The target is an HMA domain-containing protein from Mycoplasmatota, or possibly one domain of it. Its binding site combines two helical stretches with a loop rich in glutamate, and the binder is a nanobody.

Target sequence: MATLIYRIGDIHCIGCINRITLALKSAGAINVDINFSTHIAKVLTEEEKPNSSMYLEAIVQTGYQVEYLTTIEEE

Starting nanobody: QLQLVESGGGLVQAGGSMRLSCAASGFSSNNAMGWHRQAPGKQRELVAKIFFKYERYDDSVKGRFTISRDNTKNTVYLQMNSLKVEDTAVYYCAANARLGYSVEKYWGQGTQVTVSS

Structure prediction before any mutation:
């Protein structure tokens, strides 16, 4: 498992966070934490070596701009 | 109705090839789909996943297995080449899909793959 870190543009409401969370889980995320104030998304993936573009695509499909920041691998 | 039905398993000699199929009624490209396997006495593990154009593989099968999807038939395939005895397991088709306010992983019934030396 690994954690992908993204910055999401222009989150306005909790419903937006929920929609993005569901999209990421539909792509295979085990856990999603999106900070409303910082717009940082932490995405725990089911695969050990995730493709950051795959989960980025899930976020883009919700209509939000997004930037991949980094990956933190689990031991 | 959301439904996953595997086929194509069986007995094969080491070094051989086999293709698994998963009829995936009610799923689309925005649902991650894939194959997991469970060997005797082990936990079920991810083998391969497909989401839109993206494919991911466990390191133990990379270069030997290929996942693909035919959206016109709503079918996901796992082409398994250069099979090893260690690939012996029950293979499950899986898909992530929305159920109300949550996303759940759906599972097929499983198909046995046995690789003999």
């Amino acid at each position: 498992m690994a954690t992908l870190i993204y910055r999401i543009g222009d989150i306005h409401c909790i419903g937006c966070i929920n929609r993005i969370t569901l999209a990421l889980k539909s792509a295979g995320a085990i856990n999603v934490d999106i900070n409303f104030s910082t717009h940082i998304a932490k995405v725990l993936t089911e695969e050990e070596k995730p493709n950051s573009s795959m989960y980025l695509e899930a976020i883009v499909q919700t209509g939000y701009q997004v930037e991949y920041l980094t990956t933190i691998e689990e031991e | 109705q959301l439904q996953l039905v595997e086929s194509g398993g069986g007995l094969v000699q080491a070094g051989g090839s086999m293709r698994l199929s998963c009829a995936a009624s009610g799923f689309s490209s925005n649902n991650a789909m894939g194959w997991h396997r469970q060997a005797p006495g082990k936990q079920r593990e991810l083998v391969a996943k497909i989401f839109f154009k993206y494919e991911r593989y466990d390191d133990s099968v990379k270069g030997r297995f290929t996942i693909s999807r035919d959206n016109t038939k709503n079918t996901v395939y796992l082409q398994m080449n250069s099979l090893k005895v260690e690939d012996t397991a029950v293979y499950y088709c899986a898909a992530n899909a929305r159920l109300g306010y949550s996303v759940e992983k759906y599972w097929g019934q499983g198909t046995q793959v046995t690789v003999s030396s």

All structures and outcomes here are computed predictions, with no measurement behind them. Residues are numbered sequentially along each chain, without an antibody numbering scheme.

Initially, the nanobody's CDR1 and CDR3 loops meet the target helix bearing Leu22, Lys25, Ser26 and Ala27. CDR2 covers the helix bearing Met54, Glu57 and Gln61, and joins framework residues against the target loop from Glu46 to Asn51. Each variant is built from, and compared with, the best sequence so far, called the working design.

Arg98→Ile with Val103→Leu gives a much poorer predicted binder. Both original CDR3 residues rest on target Leu22, and the valine also meets Lys25. Although the replacements are hydrophobic, the model cannot place the variant reliably, and their separate effects are unknown.

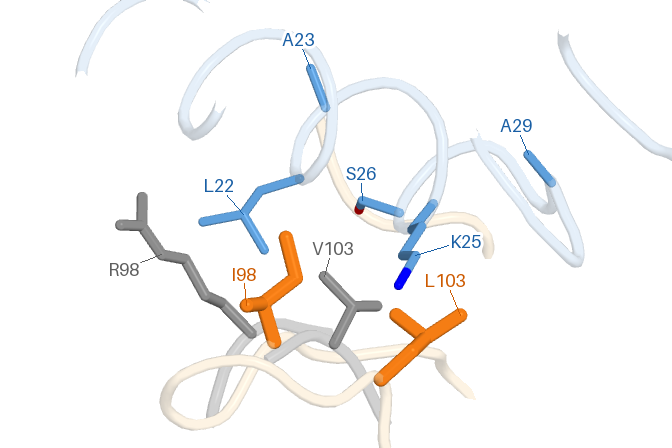
Arg98→Ile and Val103→Leu, with old side chains gray, new ones orange, and target residues, including Leu22 and Lys25, blue. Each close-up shows one of several predicted models, with close polar atoms joined by dashes; the discussion ignores those that don't recur across predictions.

Arg98→Asn leaves the nanobody about as likely to bind, by the model. Asparagine still touches target Leu22, suggesting that this contact needs neither arginine's length nor its charge. Some contacts rearrange elsewhere, and the substitution is not kept.

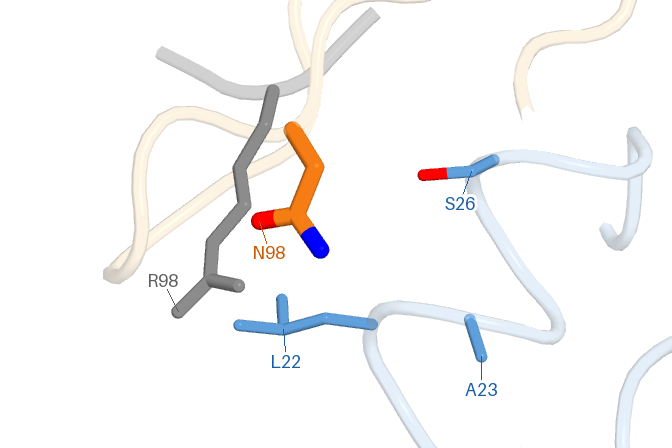
Arg98→Asn beside target Leu22, Ala23 and Ser26.

With Tyr54→Pro and Arg56→Lys, the model finds binding far less likely. The tyrosine lies against target Ser53, Met54 and Glu57, while the arginine hydrogen-bonds to the backbone of target Lys49. No dependable complex emerges for the variant. Proline removes the aromatic surface and may distort CDR2, though the lysine could also contribute.

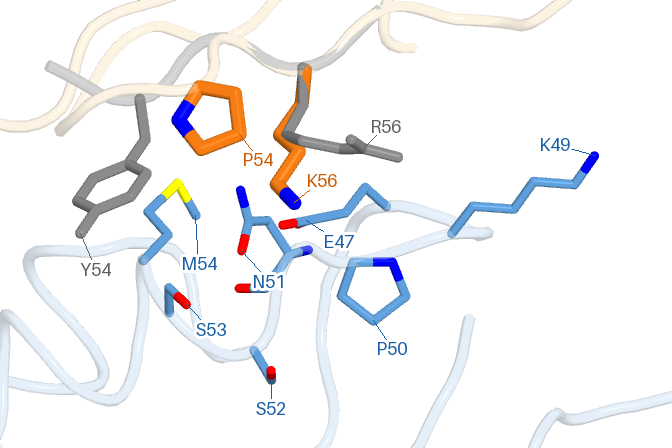
Tyr54→Pro and Arg56→Lys, superimposed on the working design's pose near target Lys49, Asn51 and Met54.

Combining Phe51→Trp and Tyr54→Val makes a far poorer predicted binder. Binder Phe51 sits among target Ala27, Met54 and Ala58, a hydrophobic patch spanning both helices. Tryptophan may crowd this patch, and valine may cover less of the helix than tyrosine does, but the variant's placement is too uncertain to tell.

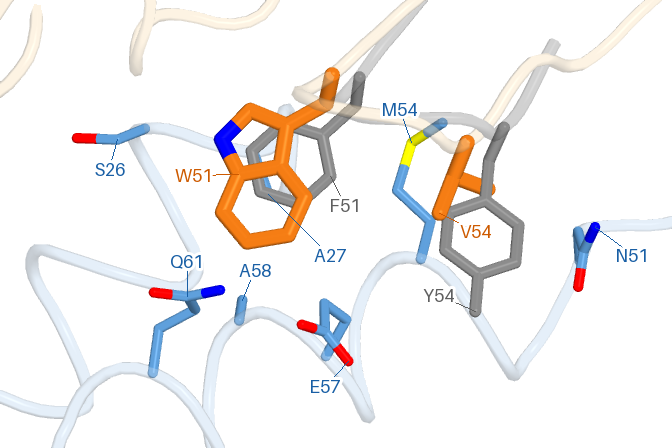
Phe51→Trp and Tyr54→Val with target Ala27, Met54, Glu57 and Ala58.

The variant carrying Asn31→His and Tyr101→Ile is a comparable predicted binder. Before and after, position 31 only grazes target Ser26, and position 101 target Leu22. Such peripheral side chains probably contribute little, and the working design stays as it is.

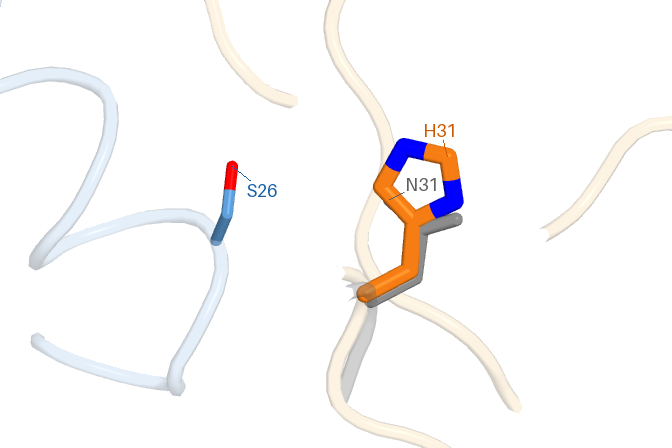
Asn31→His next to target Ser26.

Phe52→His makes no appreciable difference to the modelled likelihood of binding. Phenylalanine leans on target Glu57 and Gln61, whereas histidine hydrogen-bonds to Gln61. The polar interaction may roughly repay the lost packing. The working design retains Phe52.

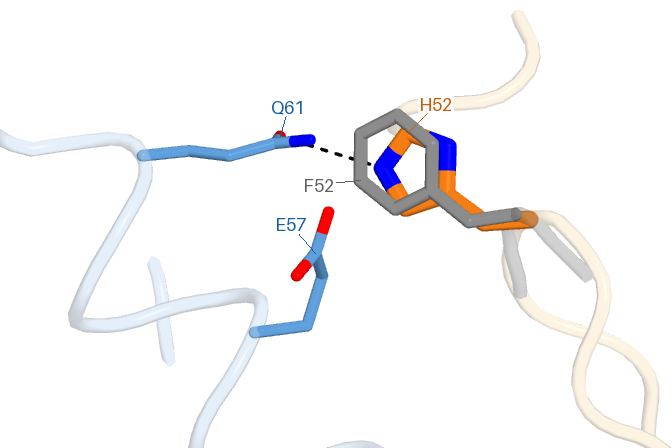
Phe52→His beside target Glu57 and Gln61.

Phe51→Ile together with Asn96→Glu is much less likely to bind, by the model. The first removes the ring from the hydrophobic patch. The second replaces an amide that hydrogen-bonds to the backbone of target Lys25 with a carboxylate, which cannot act as a donor. Either could matter, as the variant has no reliable bound structure to inspect.

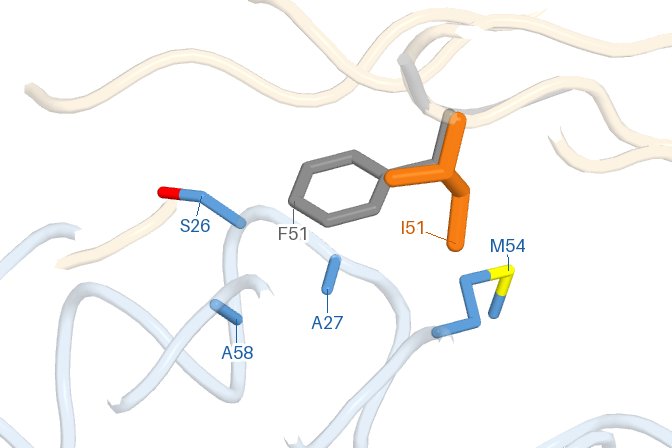
Phe51→Ile, overlaid on the working design's pose, with target Ala27, Met54 and Ala58.

Arg56→Gln yields a better predicted binder and becomes the working design. Glutamine preserves the hydrogen bond to the backbone of target Lys49, adds one to that of Asn51, and rests against Glu47 and Pro50. Its shorter, neutral side chain can both donate and accept hydrogen bonds, which appears to suit this loop. The gain comes even though binder Lys49 loses its salt bridge to target Glu46.

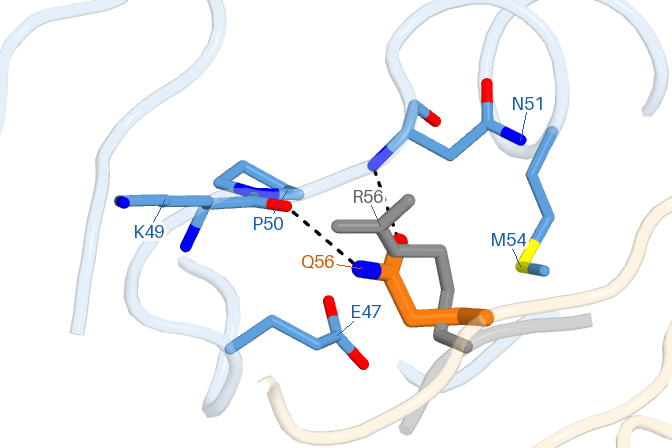
Arg56→Gln with target Glu47, Lys49, Pro50 and Asn51.

After Ala32→Ser, the nanobody is neither a better nor a poorer predicted binder. The main chains of binder residue 32 and target Ser26 remain hydrogen-bonded, and serine adds a bond to the backbone of target Ala27. Meanwhile, binder Leu46 loses contact with target Glu46. An extra hydrogen bond need not bring a net gain, and alanine stays.

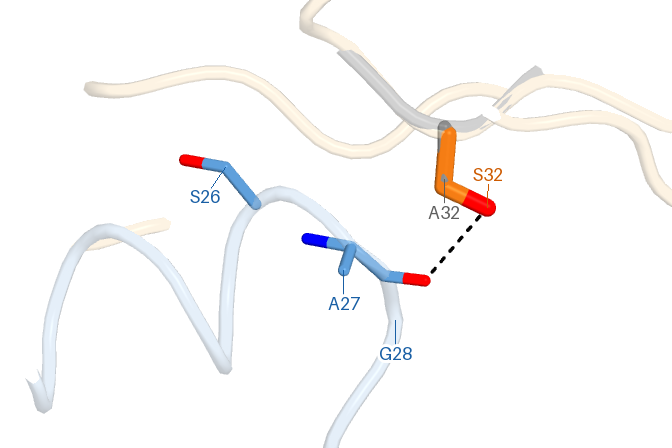
Ala32→Ser alongside target Ser26, Ala27 and Gly28.

Val103→Asp makes binding less likely in the model and is set aside. Valine lies against target Leu22 and Lys25, but aspartate finds no lasting partner, despite the lysine's opposite charge. Binder Asn96 also loses its hydrogen bond to the target backbone. This part of the helix seems to prefer a nonpolar neighbour.

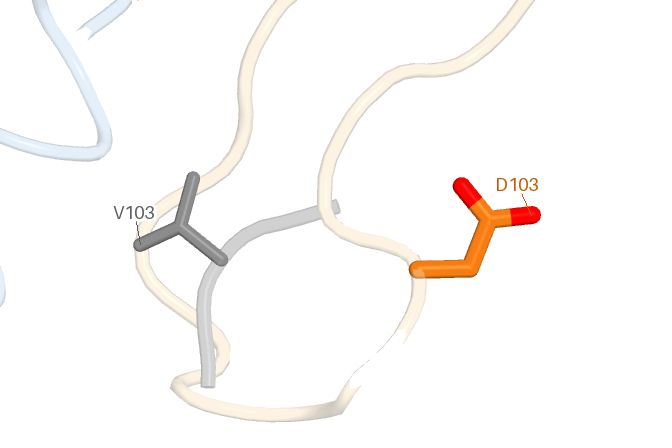
Val103→Asp, with the earlier binder laid onto the new pose and no target residue near enough to draw.

Ala32→Gly with Phe51→Tyr is more likely to bind, by the model, and both substitutions enter the working design. Glycine gives up contact with target Ala27 but keeps the main-chain bond to Ser26. Tyrosine covers the same target residues as the phenylalanine it replaces: Ala27, Met54, Glu57 and Ala58. Among other shifts, binder Glu55 gains a backbone hydrogen bond to target Asn51. Removing a methyl group may help the larger ring settle, but neither substitution can be credited alone.

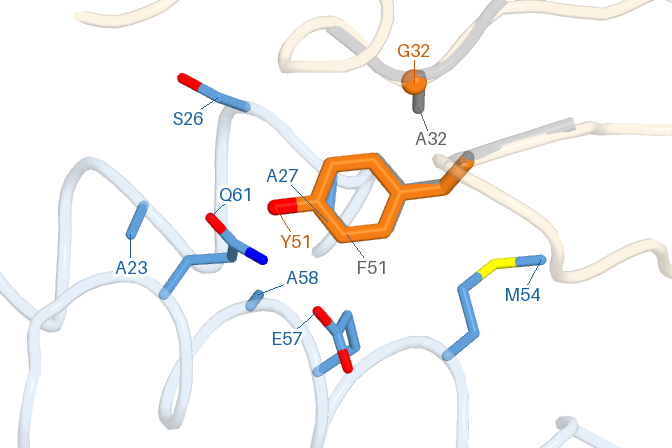
Ala32→Gly and Phe51→Tyr amid target Ser26, Ala27, Met54 and Ala58.

A much poorer predicted binder results from Gly32→Arg and Lys105→Ala. Arginine reaches target Ala27 and Gly28 and forms a salt bridge with Glu46. That glutamate, however, loses its salt bridge to binder Lys105, its hydrogen bond to binder His36 and its contact with binder Leu46. The new ion pair may be a poor replacement for this network, or the bulky arginine may itself disturb it.

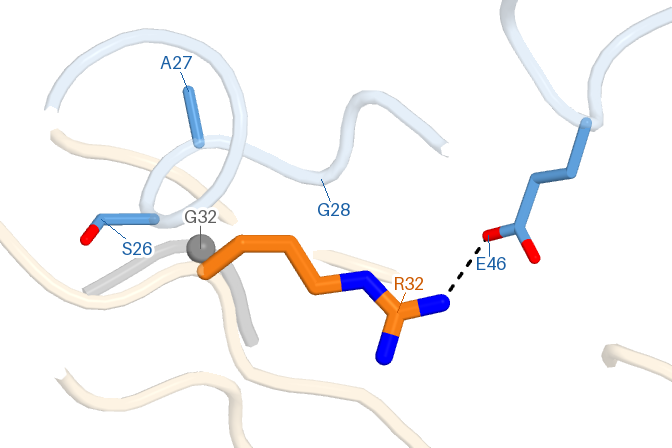
Gly32→Arg with target Ser26, Ala27, Gly28 and Glu46.

Tyr54→His and Gln56→Tyr produce a better predicted binder, and both are carried forward. Histidine maintains the contacts with target Ser53, Met54 and Glu57 while adding a hydrogen bond to Glu57. The new tyrosine exchanges glutamine's bonds to the target backbone for packing along Glu47, Lys49 and Pro50. Binder Lys49 also gains a bond to the backbone of target Gly28. A broad ring thus seems another workable way to meet the loop, although the gain belongs to the pair.

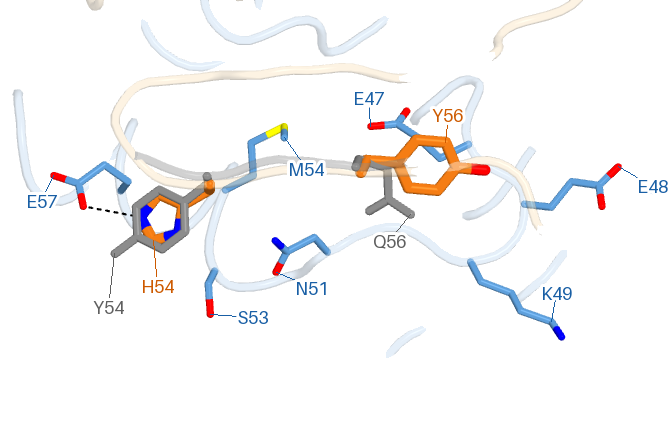
Tyr54→His and Gln56→Tyr near target Glu47, Lys49, Met54 and Glu57.

The model rates Phe52→Asn with Arg98→Ser far less likely to bind. Asparagine trades packing against target Glu57 and Gln61 for a hydrogen bond to Gln61, and position 98 remains marginal. Histidine makes a similar trade without penalty in the earlier variant, so a ring at position 52 may matter. Binder His36 and Leu46 also lose hold of target Glu46, which the local contacts do not explain.

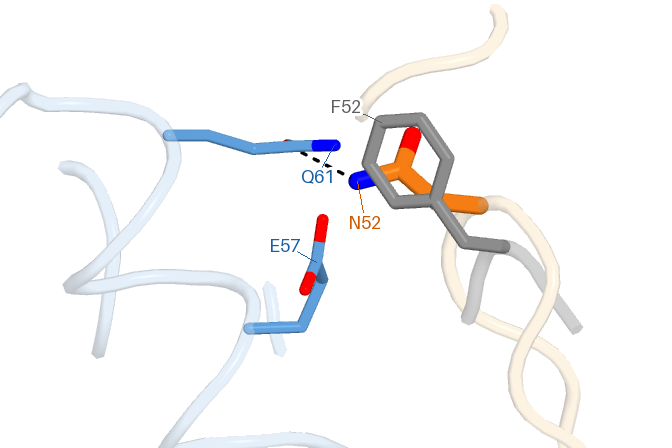
Phe52→Asn beside target Glu57 and Gln61.

His54→Asn plus Asn96→His gives a predicted binder on a par with the working design. Position 54 loses target Glu57 but still meets Ser53 and Met54, while position 96 extends from target Ser26 to Gly28 as well. The effects may cancel or may each be small. Neither substitution is adopted.

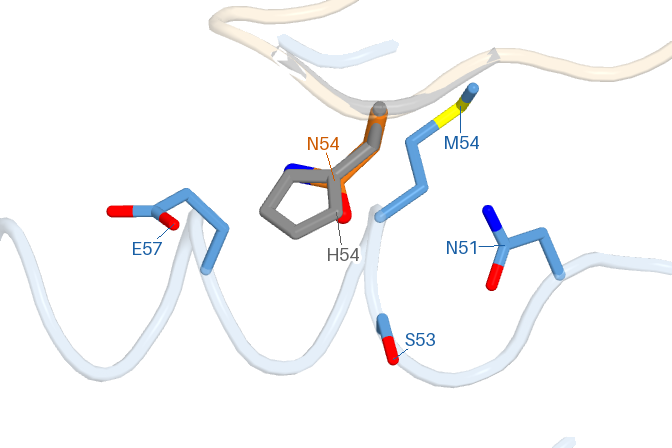
His54→Asn with target Asn51, Ser53, Met54 and Glu57.

Ile50→Trp leaves the nanobody much less likely to bind, by the model. Isoleucine only brushes target Met54, and tryptophan makes no persistent target contact. Neighbouring binder Lys49 loses its bond to target Gly28. The large ring plausibly upsets the nanobody's own packing, and with it the positioning of CDR2.

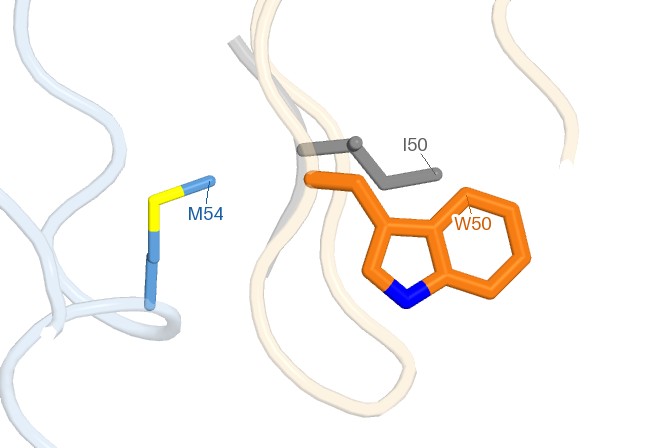
Ile50→Trp near target Met54.

Lys49→Arg with Ser102→Asp is a far poorer predicted binder. In the working design, binder Lys49 forms salt bridges with target Glu46 and Glu47 and hydrogen-bonds to target Tyr55 and the Gly28 backbone. Binder Ser102 merely skims target Leu22. In the variant, the nanobody shifts and neither new residue holds a contact. Arginine may fit the lysine's polar niche badly despite conserving its charge, though the aspartate could share responsibility.

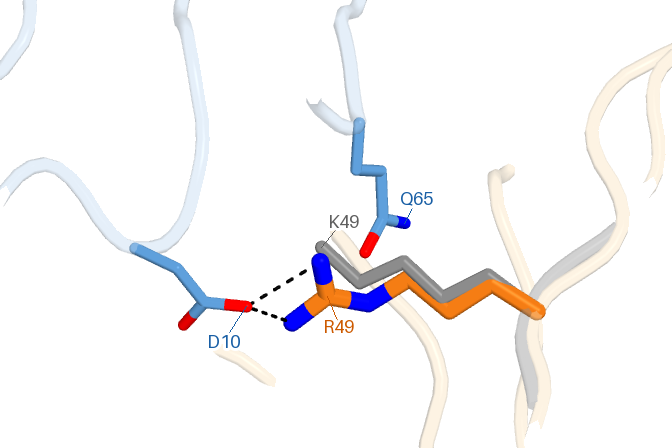
Lys49→Arg, with the earlier binder laid onto the new pose, near target Asp10 and Gln65.

Asn96→Ser and Arg98→Phe make modelled binding much less likely. Beforehand, the asparagine rests on target Ser26, and the arginine scarcely reaches Leu22 and Ser26. Afterwards, the complex cannot be modelled with confidence. These modest contacts do not account for so large a decline.

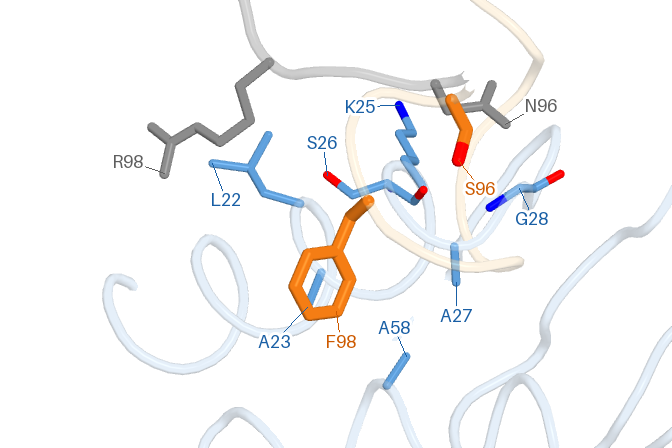
Asn96→Ser and Arg98→Phe, superimposed on the working design's pose near target Leu22, Lys25 and Ser26.

The best design overall carries Ala32→Gly, Phe51→Tyr, Tyr54→His and Arg56→Tyr, the last reached by way of glutamine. It is a far better predicted binder than the starting nanobody, and its interface is modelled with confidence.

Final nanobody: QLQLVESGGGLVQAGGSMRLSCAASGFSSNNGMGWHRQAPGKQRELVAKIYFKHEYYDDSVKGRFTISRDNTKNTVYLQMNSLKVEDTAVYYCAANARLGYSVEKYWGQGTQVTVSS

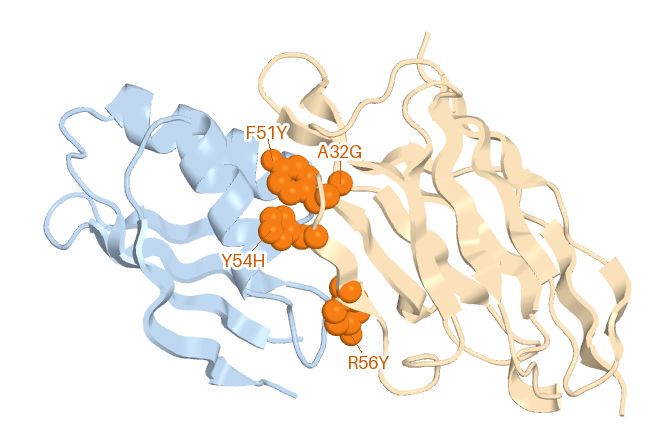
The final complex, with the target pale blue, the nanobody pale orange and side chains that differ from the start as orange spheres.

Against this target, the predictions favor an interface centred on CDR2. They support an aromatic ring at binder position 51 over target Ala27, Met54 and Ala58, with Tyr51 and Gly32 the preferred pairing. Binder position 52 accepts phenylalanine or histidine beside target Gln61. Binder His54 and Tyr56 do well together, one combining packing with a hydrogen bond to target Glu57, the other covering the loop. The target's Glu46 and Glu47 are best met by retaining binder Lys49 and Lys105, supported by His36 and Leu46. Binder Asp59 pairs with target Lys49, and the small, nonpolar binder Val103 suits target Leu22.

The predictions argue against aspartate at binder position 103 and tryptophan at 50. With less certainty, because the substitutions come in pairs, they also discourage removing the rings at 51 or 52, replacing either lysine, and placing tryptophan at 51, proline at 54 or a large hydrophobic residue at 98.